The target is the RsbT co-antagonist protein RsbRD N-terminal domain-containing protein, from bacteria.

Target sequence: MGKILEFEEQRRRLAAKRAFQSWTRRFSEFYDGDTTLRDLSDATIMNLIRGGKDSSMPLYDFTMGVMGLGVGQRFHFLESSVKIAVMDIALFLLDQIRFEAMHRLGWVEDFHTFHVPMVDLVSSFTERYSQVRHHSPPLSGSHPRYTEYLQTFEADRGAFVRKLIPEAIQVFEKERGGPGDS

Starting minibinder, 65 residues: MTIEEMKEKLRRLVKEALKARPEDKEFYKLFFQKVEEADSDQAAIFYLSELISYAKFVLAIAAAR

The two are predicted to dock like this:
């Protein structure tokens, strides 16, 4: 590998270190520059999608860490245009985590963003994901509303899947929230 | 809380937050536009929740100096 590739790998490792710094402590998992959504535990996913007090902080820690903007607590001090970019990327990331949760329920088909290193979802957002950020994985043929989904115009099918997110969160917590959890 | 209830809460908080940080006016204007133009409820809720959190932070800093 040449000097350019070695530099890129080092920058990616450093970005991952910043991005996951608080996650290792918060979720007790190992993360690196190759970590994908598929690698996250059900418990970590649940904590990220459930909502509630400070539920956005891991998303800001990650996004801003990749962008080199400090820890998520610094979000409130960013320039307005930078705040907008961070929020858009954090929302994109949150939606991909929601879709991975839905995939684990068997509600949606496999999707390419589940297999992309999470650092790259953020670092390549403008070039690769911003124009398709409203896309969703296809609904699985086993889902009770699949016939209704097929009857939806193709351009509206992404919105159809997104409308299922609140129910998916509730079901994910019930079915995958751990044994004896009440 | 409904989206409309969140919008009303945010408008009240922004009035007070702008007294402490008038330079944030354009930021709030842009994000209210994003809320109105959101193409999903989840996007609107995300923006509203984060703006409410920010406005509360501004007010907390102002109170603590």
């Amino acid at each position: 590998m040449g000097k350019i590739l070695e530099f890129e790998e080092q920058r990616r490792r450093l970005a991952a270190k910043r991005a996951f710094q608080s996650w290792t402590r918060r979720f007790s998992e190992f993360y690196d520059g190759d970590t994908t959504l598929r690698d996250l535990s059900d418990a970590t996913i649940m904590n990220l999608i459930r909502g509630g007090k400070d539920s956005s902080m891991p998303l800001y820690d990650f996004t801003m860490g990749v962008m080199g903007l400090g820890v998520g607590q610094r979000f409130h001090f960013l320039e307005s245009s930078v705040k907008i970019a961070v929020m858009d990327i954090a929302l994109f990331l949150l939606d991909q985590i929601r879709f991975e949760a839905m995939h684990r329920l068997g509600w949606v088909e496999d999707f390419h963003t589940f297999h992309v290193p999470m650092v790259d979802l953020v670092s390549s957002f403008t070039e690769r994901y911003s124009q398709v950020r409203h896309h969703s994985p296809p609904l699985s043929g086993s889902h009770p509303r699949y016939t209704e989904y097929l009857q939806t115009f193709e351009a509206d099918r992404g919105a159809f899947v997104r409308k299922l997110i609140p129910e998916a969160i509730q079901v994910f917590e019930k079915e995958r929230g751990g044994p004896g959890d009440s | 809380m409904t989206i409309e209830e969140m919008k009303e809460k945010l408008r009240r908080l922004v009035k007070e937050a702008l007294k402490a940080r008038p330079e944030d006016k354009e930021f709030y204007k842009l994000f209210f536009q994003k809320v109105e133009e959101a193409d999903s409820d989840q996007a609107a809720i995300f923006y509203l929740s984060e703006l409410i959190s920010y406005a509360k932070f501004v007010l907390a800093i102002a109170a603590a100096r």

Every structure and every change in binding described here comes from prediction, not measurement.

In round 1, the predicted change in binding for F57→H, on the binder's third helix, is essentially nil. The phenylalanine lies against target H76 and F77, whereas histidine lets go of F77 and stays on H76, adding a hydrogen bond to it. The polar contact may roughly repay the lost packing. The starting design remains the current lead.

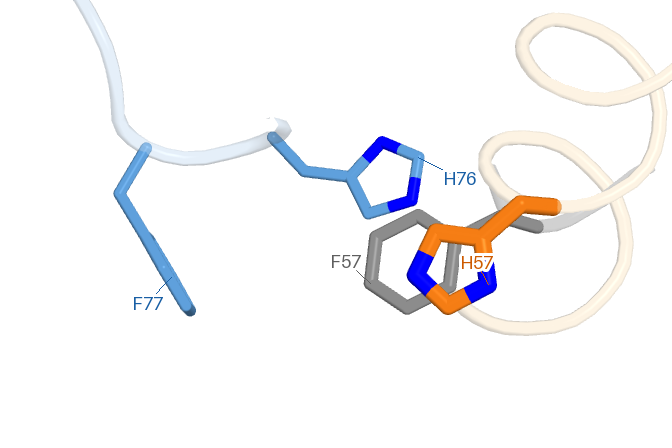
F57→H beside target H76 and F77, with the old side chain in gray, the new one in orange and target residues in blue. In every panel, a dashed line is a polar contact in that particular model; the text follows the consensus of the predictions, so the two can differ.

Introduced into the current lead in round 2, F57→L produces no net change in predicted binding. Leucine also keeps target H76 and loses F77, this time with no hydrogen bond in exchange. That suggests the F77 contact is worth little to begin with, and that this position has some latitude. F57 stays.

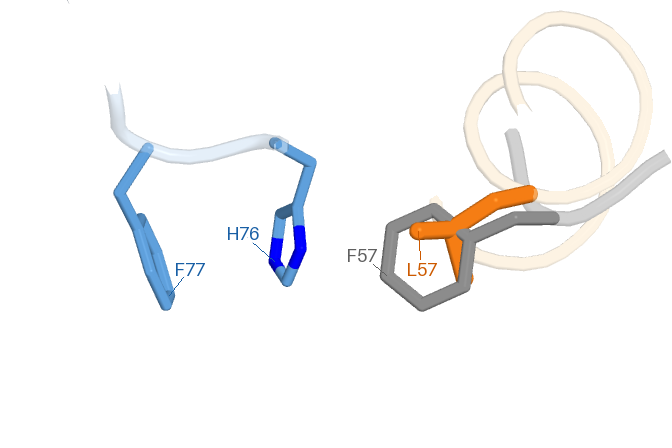
F57→L, shown with target H76 and F77.

Round 3 tries F46→V on the third helix, and the computed effect on binding is strongly unfavorable. The phenylalanine ring spreads over a hydrophobic patch of target helix formed by M87, A90, L91 and L94. With valine, the binder cannot be placed reliably on the target. A short, branched side chain probably cannot span the patch, and it has no polar group to offer instead.

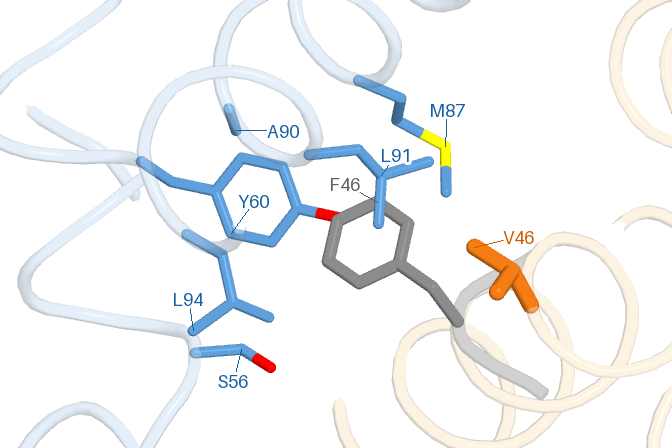
F46→V, with target residues including M87, A90, L91 and L94.

The round 4 mutation, F27→N on the binder's second helix, is predicted to reduce affinity. Phenylalanine rests against target S80 and K83, while asparagine keeps S80 and hydrogen-bonds to it but no longer reaches K83. A hydrogen bond that must compete with water seems a poor trade for the broad face of the ring.

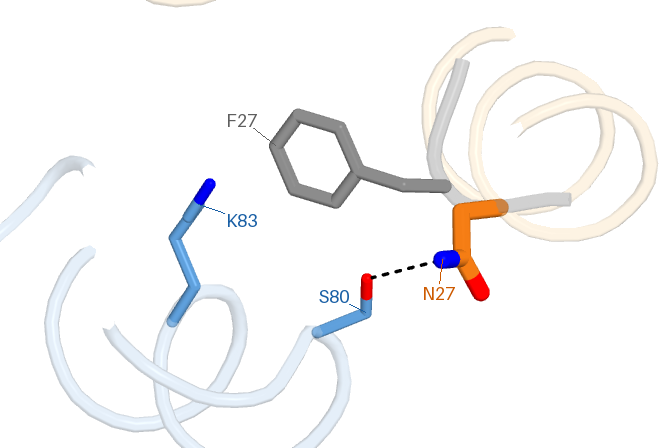
F27→N next to target S80 and K83.

For Q42→V in round 5, early in the third helix, the modelled change in binding is a decrease. Glutamine contacts target I165, and valine touches both I165 and P166. Elsewhere, binder S40 meets target R162 and binder Y54 hydrogen-bonds to target K83. These added contacts do not explain the loss, and the mutation is dropped.

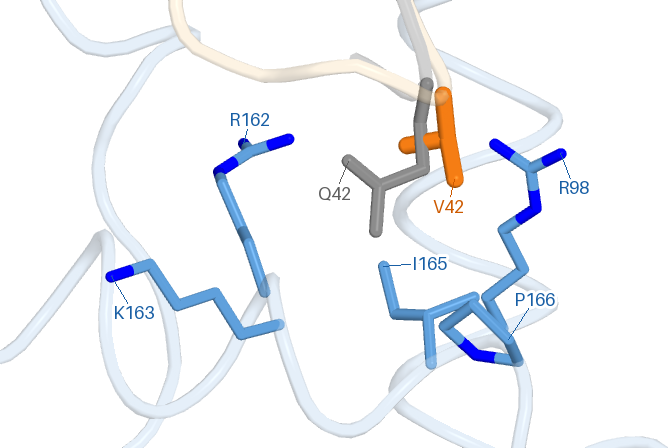
Q42→V, with target residues including R162, I165 and P166.

Placed in the current lead in round 6, A43→L produces a large loss in predicted binding. This third-helix alanine only grazes target L91, which might suggest room to grow, yet the leucine variant has no dependable docked position. My reading is that the helix runs too close to the target here to accommodate a bulky side chain.

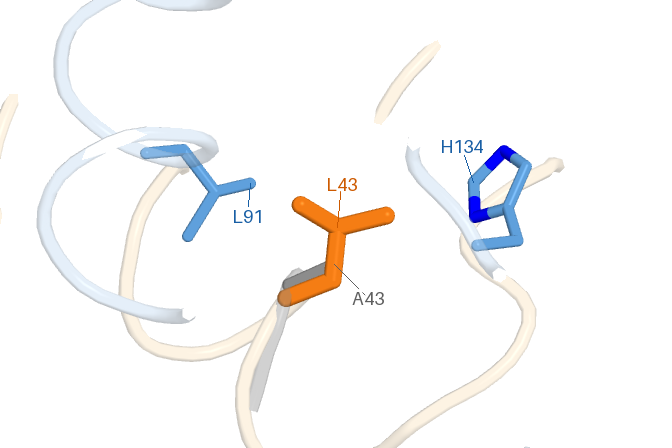
A43→L laid onto the earlier design's pose, with target L91 and H134.

Round 7 makes K34→R on the second helix, and its computed effect on binding is favorable. Lysine forms a salt bridge with target D88 while sitting near the like charge of target R133. Arginine retains both features and also packs against D88. Its longer reach and flat guanidinium group plausibly fit the carboxylate better. This variant becomes the current lead.

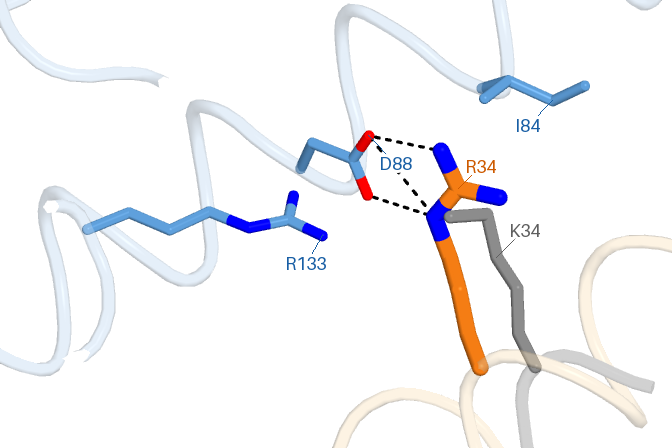
K34→R among target I84, D88 and R133.

In round 8, Q42→K is predicted to reduce affinity sharply. In the current lead the glutamine lies against target I165 and P166, but with lysine no trustworthy arrangement of the complex emerges. Target R98, R162 and K163 are in the neighborhood, so charge repulsion may contribute. Since neutral valine also loses ground, glutamine's particular shape and polarity probably matter too.

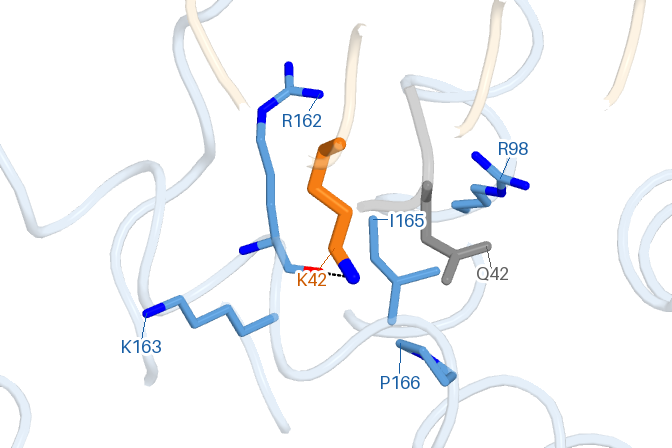
Q42→K, shown with target R98, R162, K163, I165 and P166.

With F46→E in round 9, the predicted change in binding is a large decrease. Glutamate abandons the ring's contacts with target A90, L91 and L94 and forms a salt bridge with target R98. Binder R21, D24 and F27 gain contacts, but the hydrogen bonds from binder D39 to target H134 and from binder Y47 to target D88 disappear, as does Y47's packing against target M87. The salt bridge apparently cannot pay for leaving the hydrophobic patch bare and putting a charge beside it.

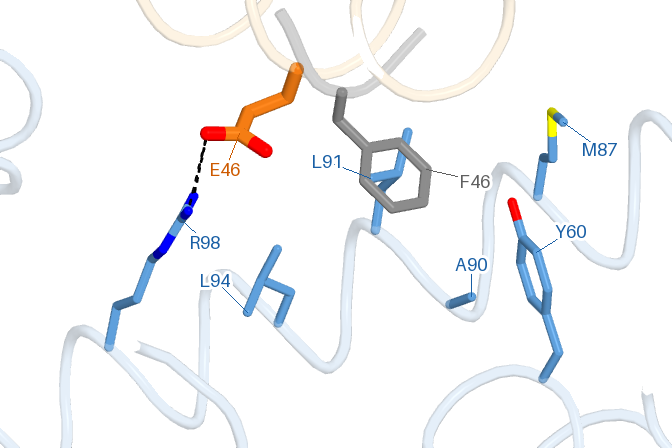
F46→E, with target residues including A90, L91, L94 and R98.

Introduced in round 10, Y47→H produces a large loss in modelled binding. This third-helix tyrosine lays its ring against target M87 and L91 while hydrogen-bonding to target D88. Histidine manages only a glancing contact with L91. It is likely too short to reach the aspartate and too polar to replace the packing.

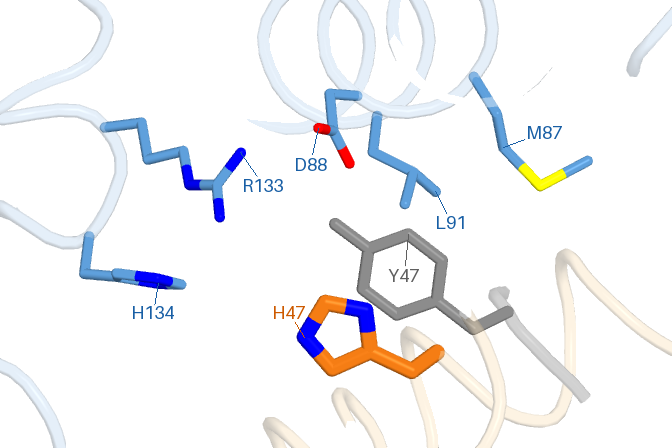
Y47→H, with target residues including M87, D88 and L91.

Round 11 brings L51→A, also on the third helix, and the computed effect on binding is favorable. Leucine has no consistent contact with the target, and alanine merely brushes target M87. The gains appear elsewhere: binder R21 hydrogen-bonds to the backbone of target H76, binder D24 forms a salt bridge with target K83, and binder E26 settles against target S80. Removing bulk may let the second helix and the preceding loop seat more closely. The mutation joins K34→R in the current lead.

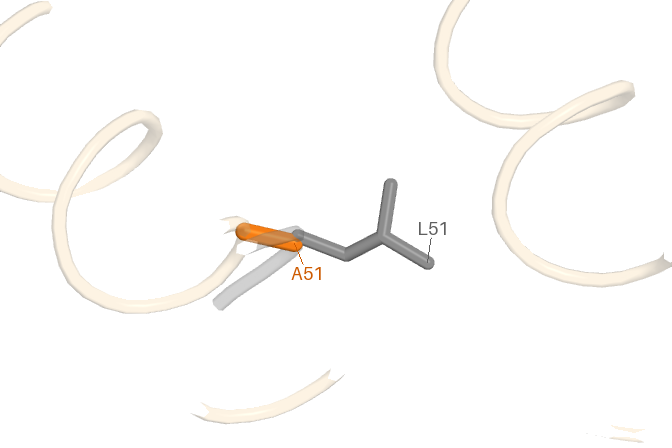
L51→A, with no target residue close enough to be drawn.

The round 12 mutation, Y47→E, is predicted to weaken affinity greatly. In place of tyrosine's packing against target M87 and L91 and its hydrogen bond to D88, glutamate pairs with target R133, and the binder adopts a different pose. A carboxylate would be poorly suited to the original site, between hydrophobic residues and an aspartate. Together with the histidine result, this suggests the site depends on tyrosine's combination of ring and hydroxyl.

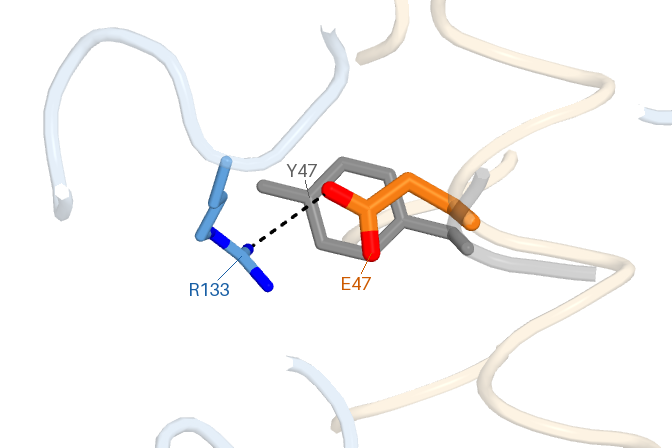
Y47→E with target R133, the old binder laid onto the new pose.

For A43→V in round 13, the expected change in binding is a decrease. Valine makes real contact with target L91, which alanine only skims, but binder S40 comes away from target R162 and binder Q42 from target I165. The extra bulk seems to prop this end of the helix off the surface, in keeping with the more severe result for leucine.

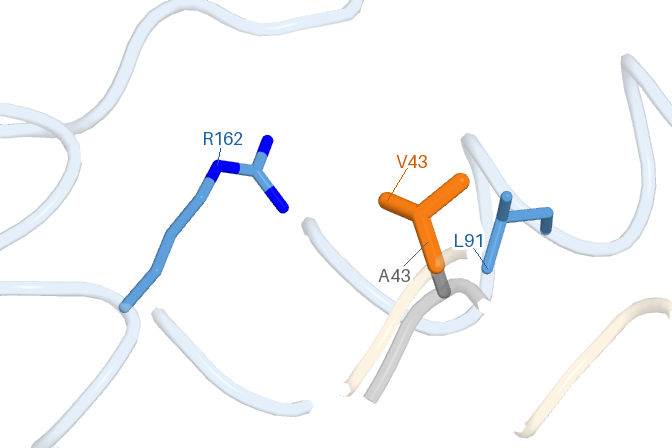
A43→V, shown with target L91 and R162.

Made in the current lead in round 14, F31→V produces a gain in predicted binding. The second-helix phenylalanine contacts target M87, whereas valine only just reaches target I84. Meanwhile binder F46 picks up target M87 and binder Y47 picks up target I84. As with L51→A, a smaller side chain may allow other residues to fit better. The mutation is carried forward with K34→R and L51→A.

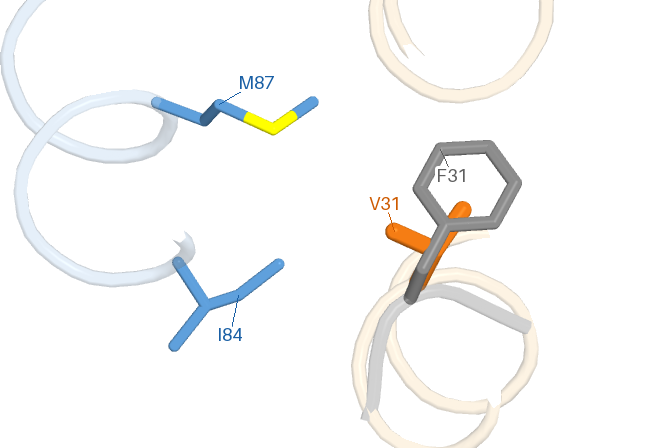
F31→V beside target I84 and M87.

Round 15 tests F46→N, and its computed effect on binding is about neutral. Of the ring's contacts with target M87, A90, L91 and L94, asparagine keeps only L91, but it hydrogen-bonds to target D95 and R98. Binder R21, E23 and F27 gain contacts, while binder D39, S40 and Q42 lose some. An uncharged amide may recover through hydrogen bonding what valine and glutamate cannot, although those were tried in earlier leads, so the comparison is imperfect. F46 stays.

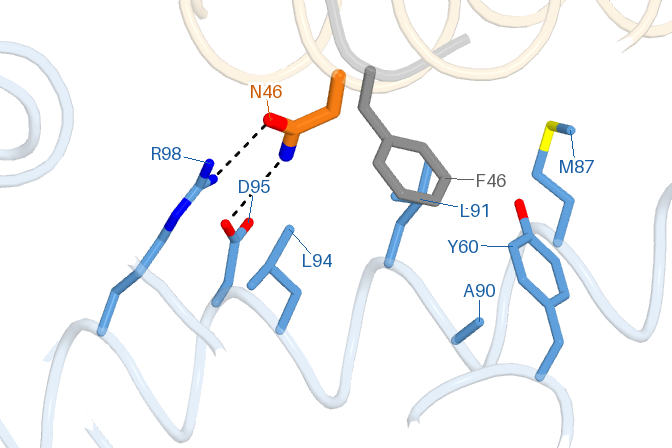
F46→N, with target residues including M87, L91, L94, D95 and R98.

In round 16, D39→H, in the loop before the binder's third helix, is predicted to leave affinity about where it is. Aspartate both touches target H134 and hydrogen-bonds to it, while histidine keeps only the packing. That hydrogen bond therefore seems to contribute little, and the current lead is unchanged.

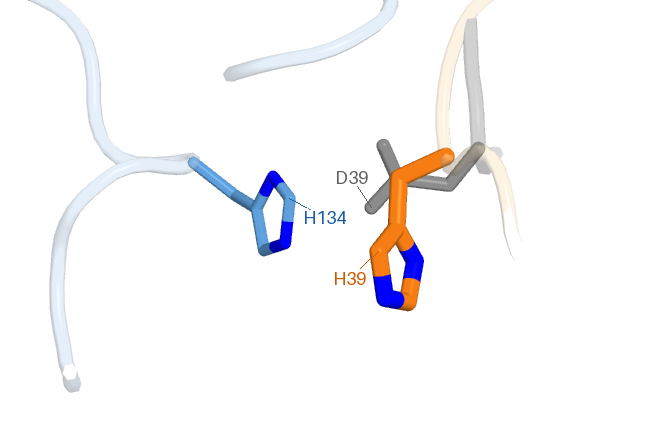
D39→H next to target H134.

For F27→Y in round 17, the modelled change in binding is negligible. Either ring lies against target F75, S80, K83 and M87, and the hydrogen bond from the binder backbone to target S80 persists. The added hydroxyl finds no new partner. Set beside the loss with asparagine, this points to the aromatic ring as the useful part. F27 is retained.

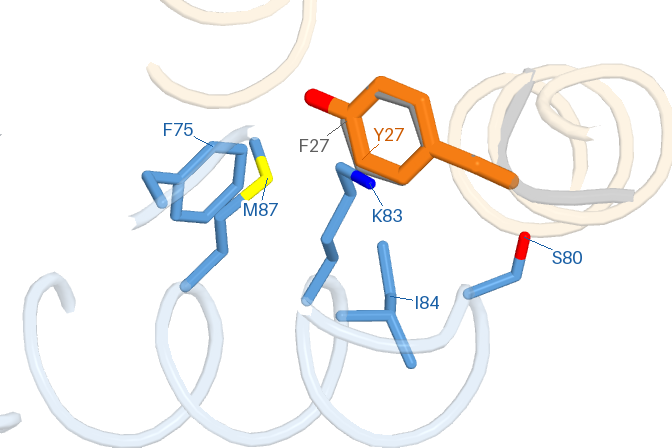
F27→Y among target F75, S80, K83, I84 and M87.

The best design of the series is K34→R + L51→A + F31→V, which is predicted to bind far better than the starting design and has a confidently modelled interface.

Final sequence: MTIEEMKEKLRRLVKEALKARPEDKEFYKLVFQRVEEADSDQAAIFYLSEAISYAKFVLAIAAAR

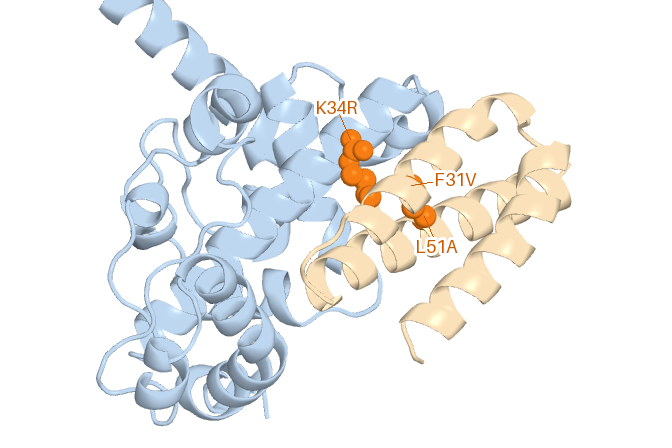
The whole final complex, with the target in pale blue, the binder in pale orange and the side chains of binder V31, R34 and A51 as orange spheres.

For this target, the predictions favor aromatic side chains laid along its helical surface, with polar partners alongside. Binder Y47 covers target I84, M87 and L91 and hydrogen-bonds to D88, and neither histidine nor glutamate can stand in for it. Binder F46 covers target M87, A90, L91 and L94, with asparagine the only replacement tried that holds level. Binder position 27 suits phenylalanine or tyrosine against target F75, S80 and K83. Arginine is preferred to lysine at binder position 34, opposite target D88, and glutamine is favored at binder position 42, beside target I165 and P166. Binder E50 hydrogen-bonds to target S56 and Y60, and binder Y54 lies against target F75, H76 and K83, but neither is varied, so their importance is untested.

The predictions also favor small side chains next to these contacts: valine at binder position 31 and alanine at 43 and 51. Binder positions 39 and 57 tolerate the replacements tried. What they argue against in the binder is added bulk at 43, lysine or valine at 42, glutamate at 46 or 47 even when it finds a salt bridge, and trading a well-seated ring for a smaller side chain that offers too little in return.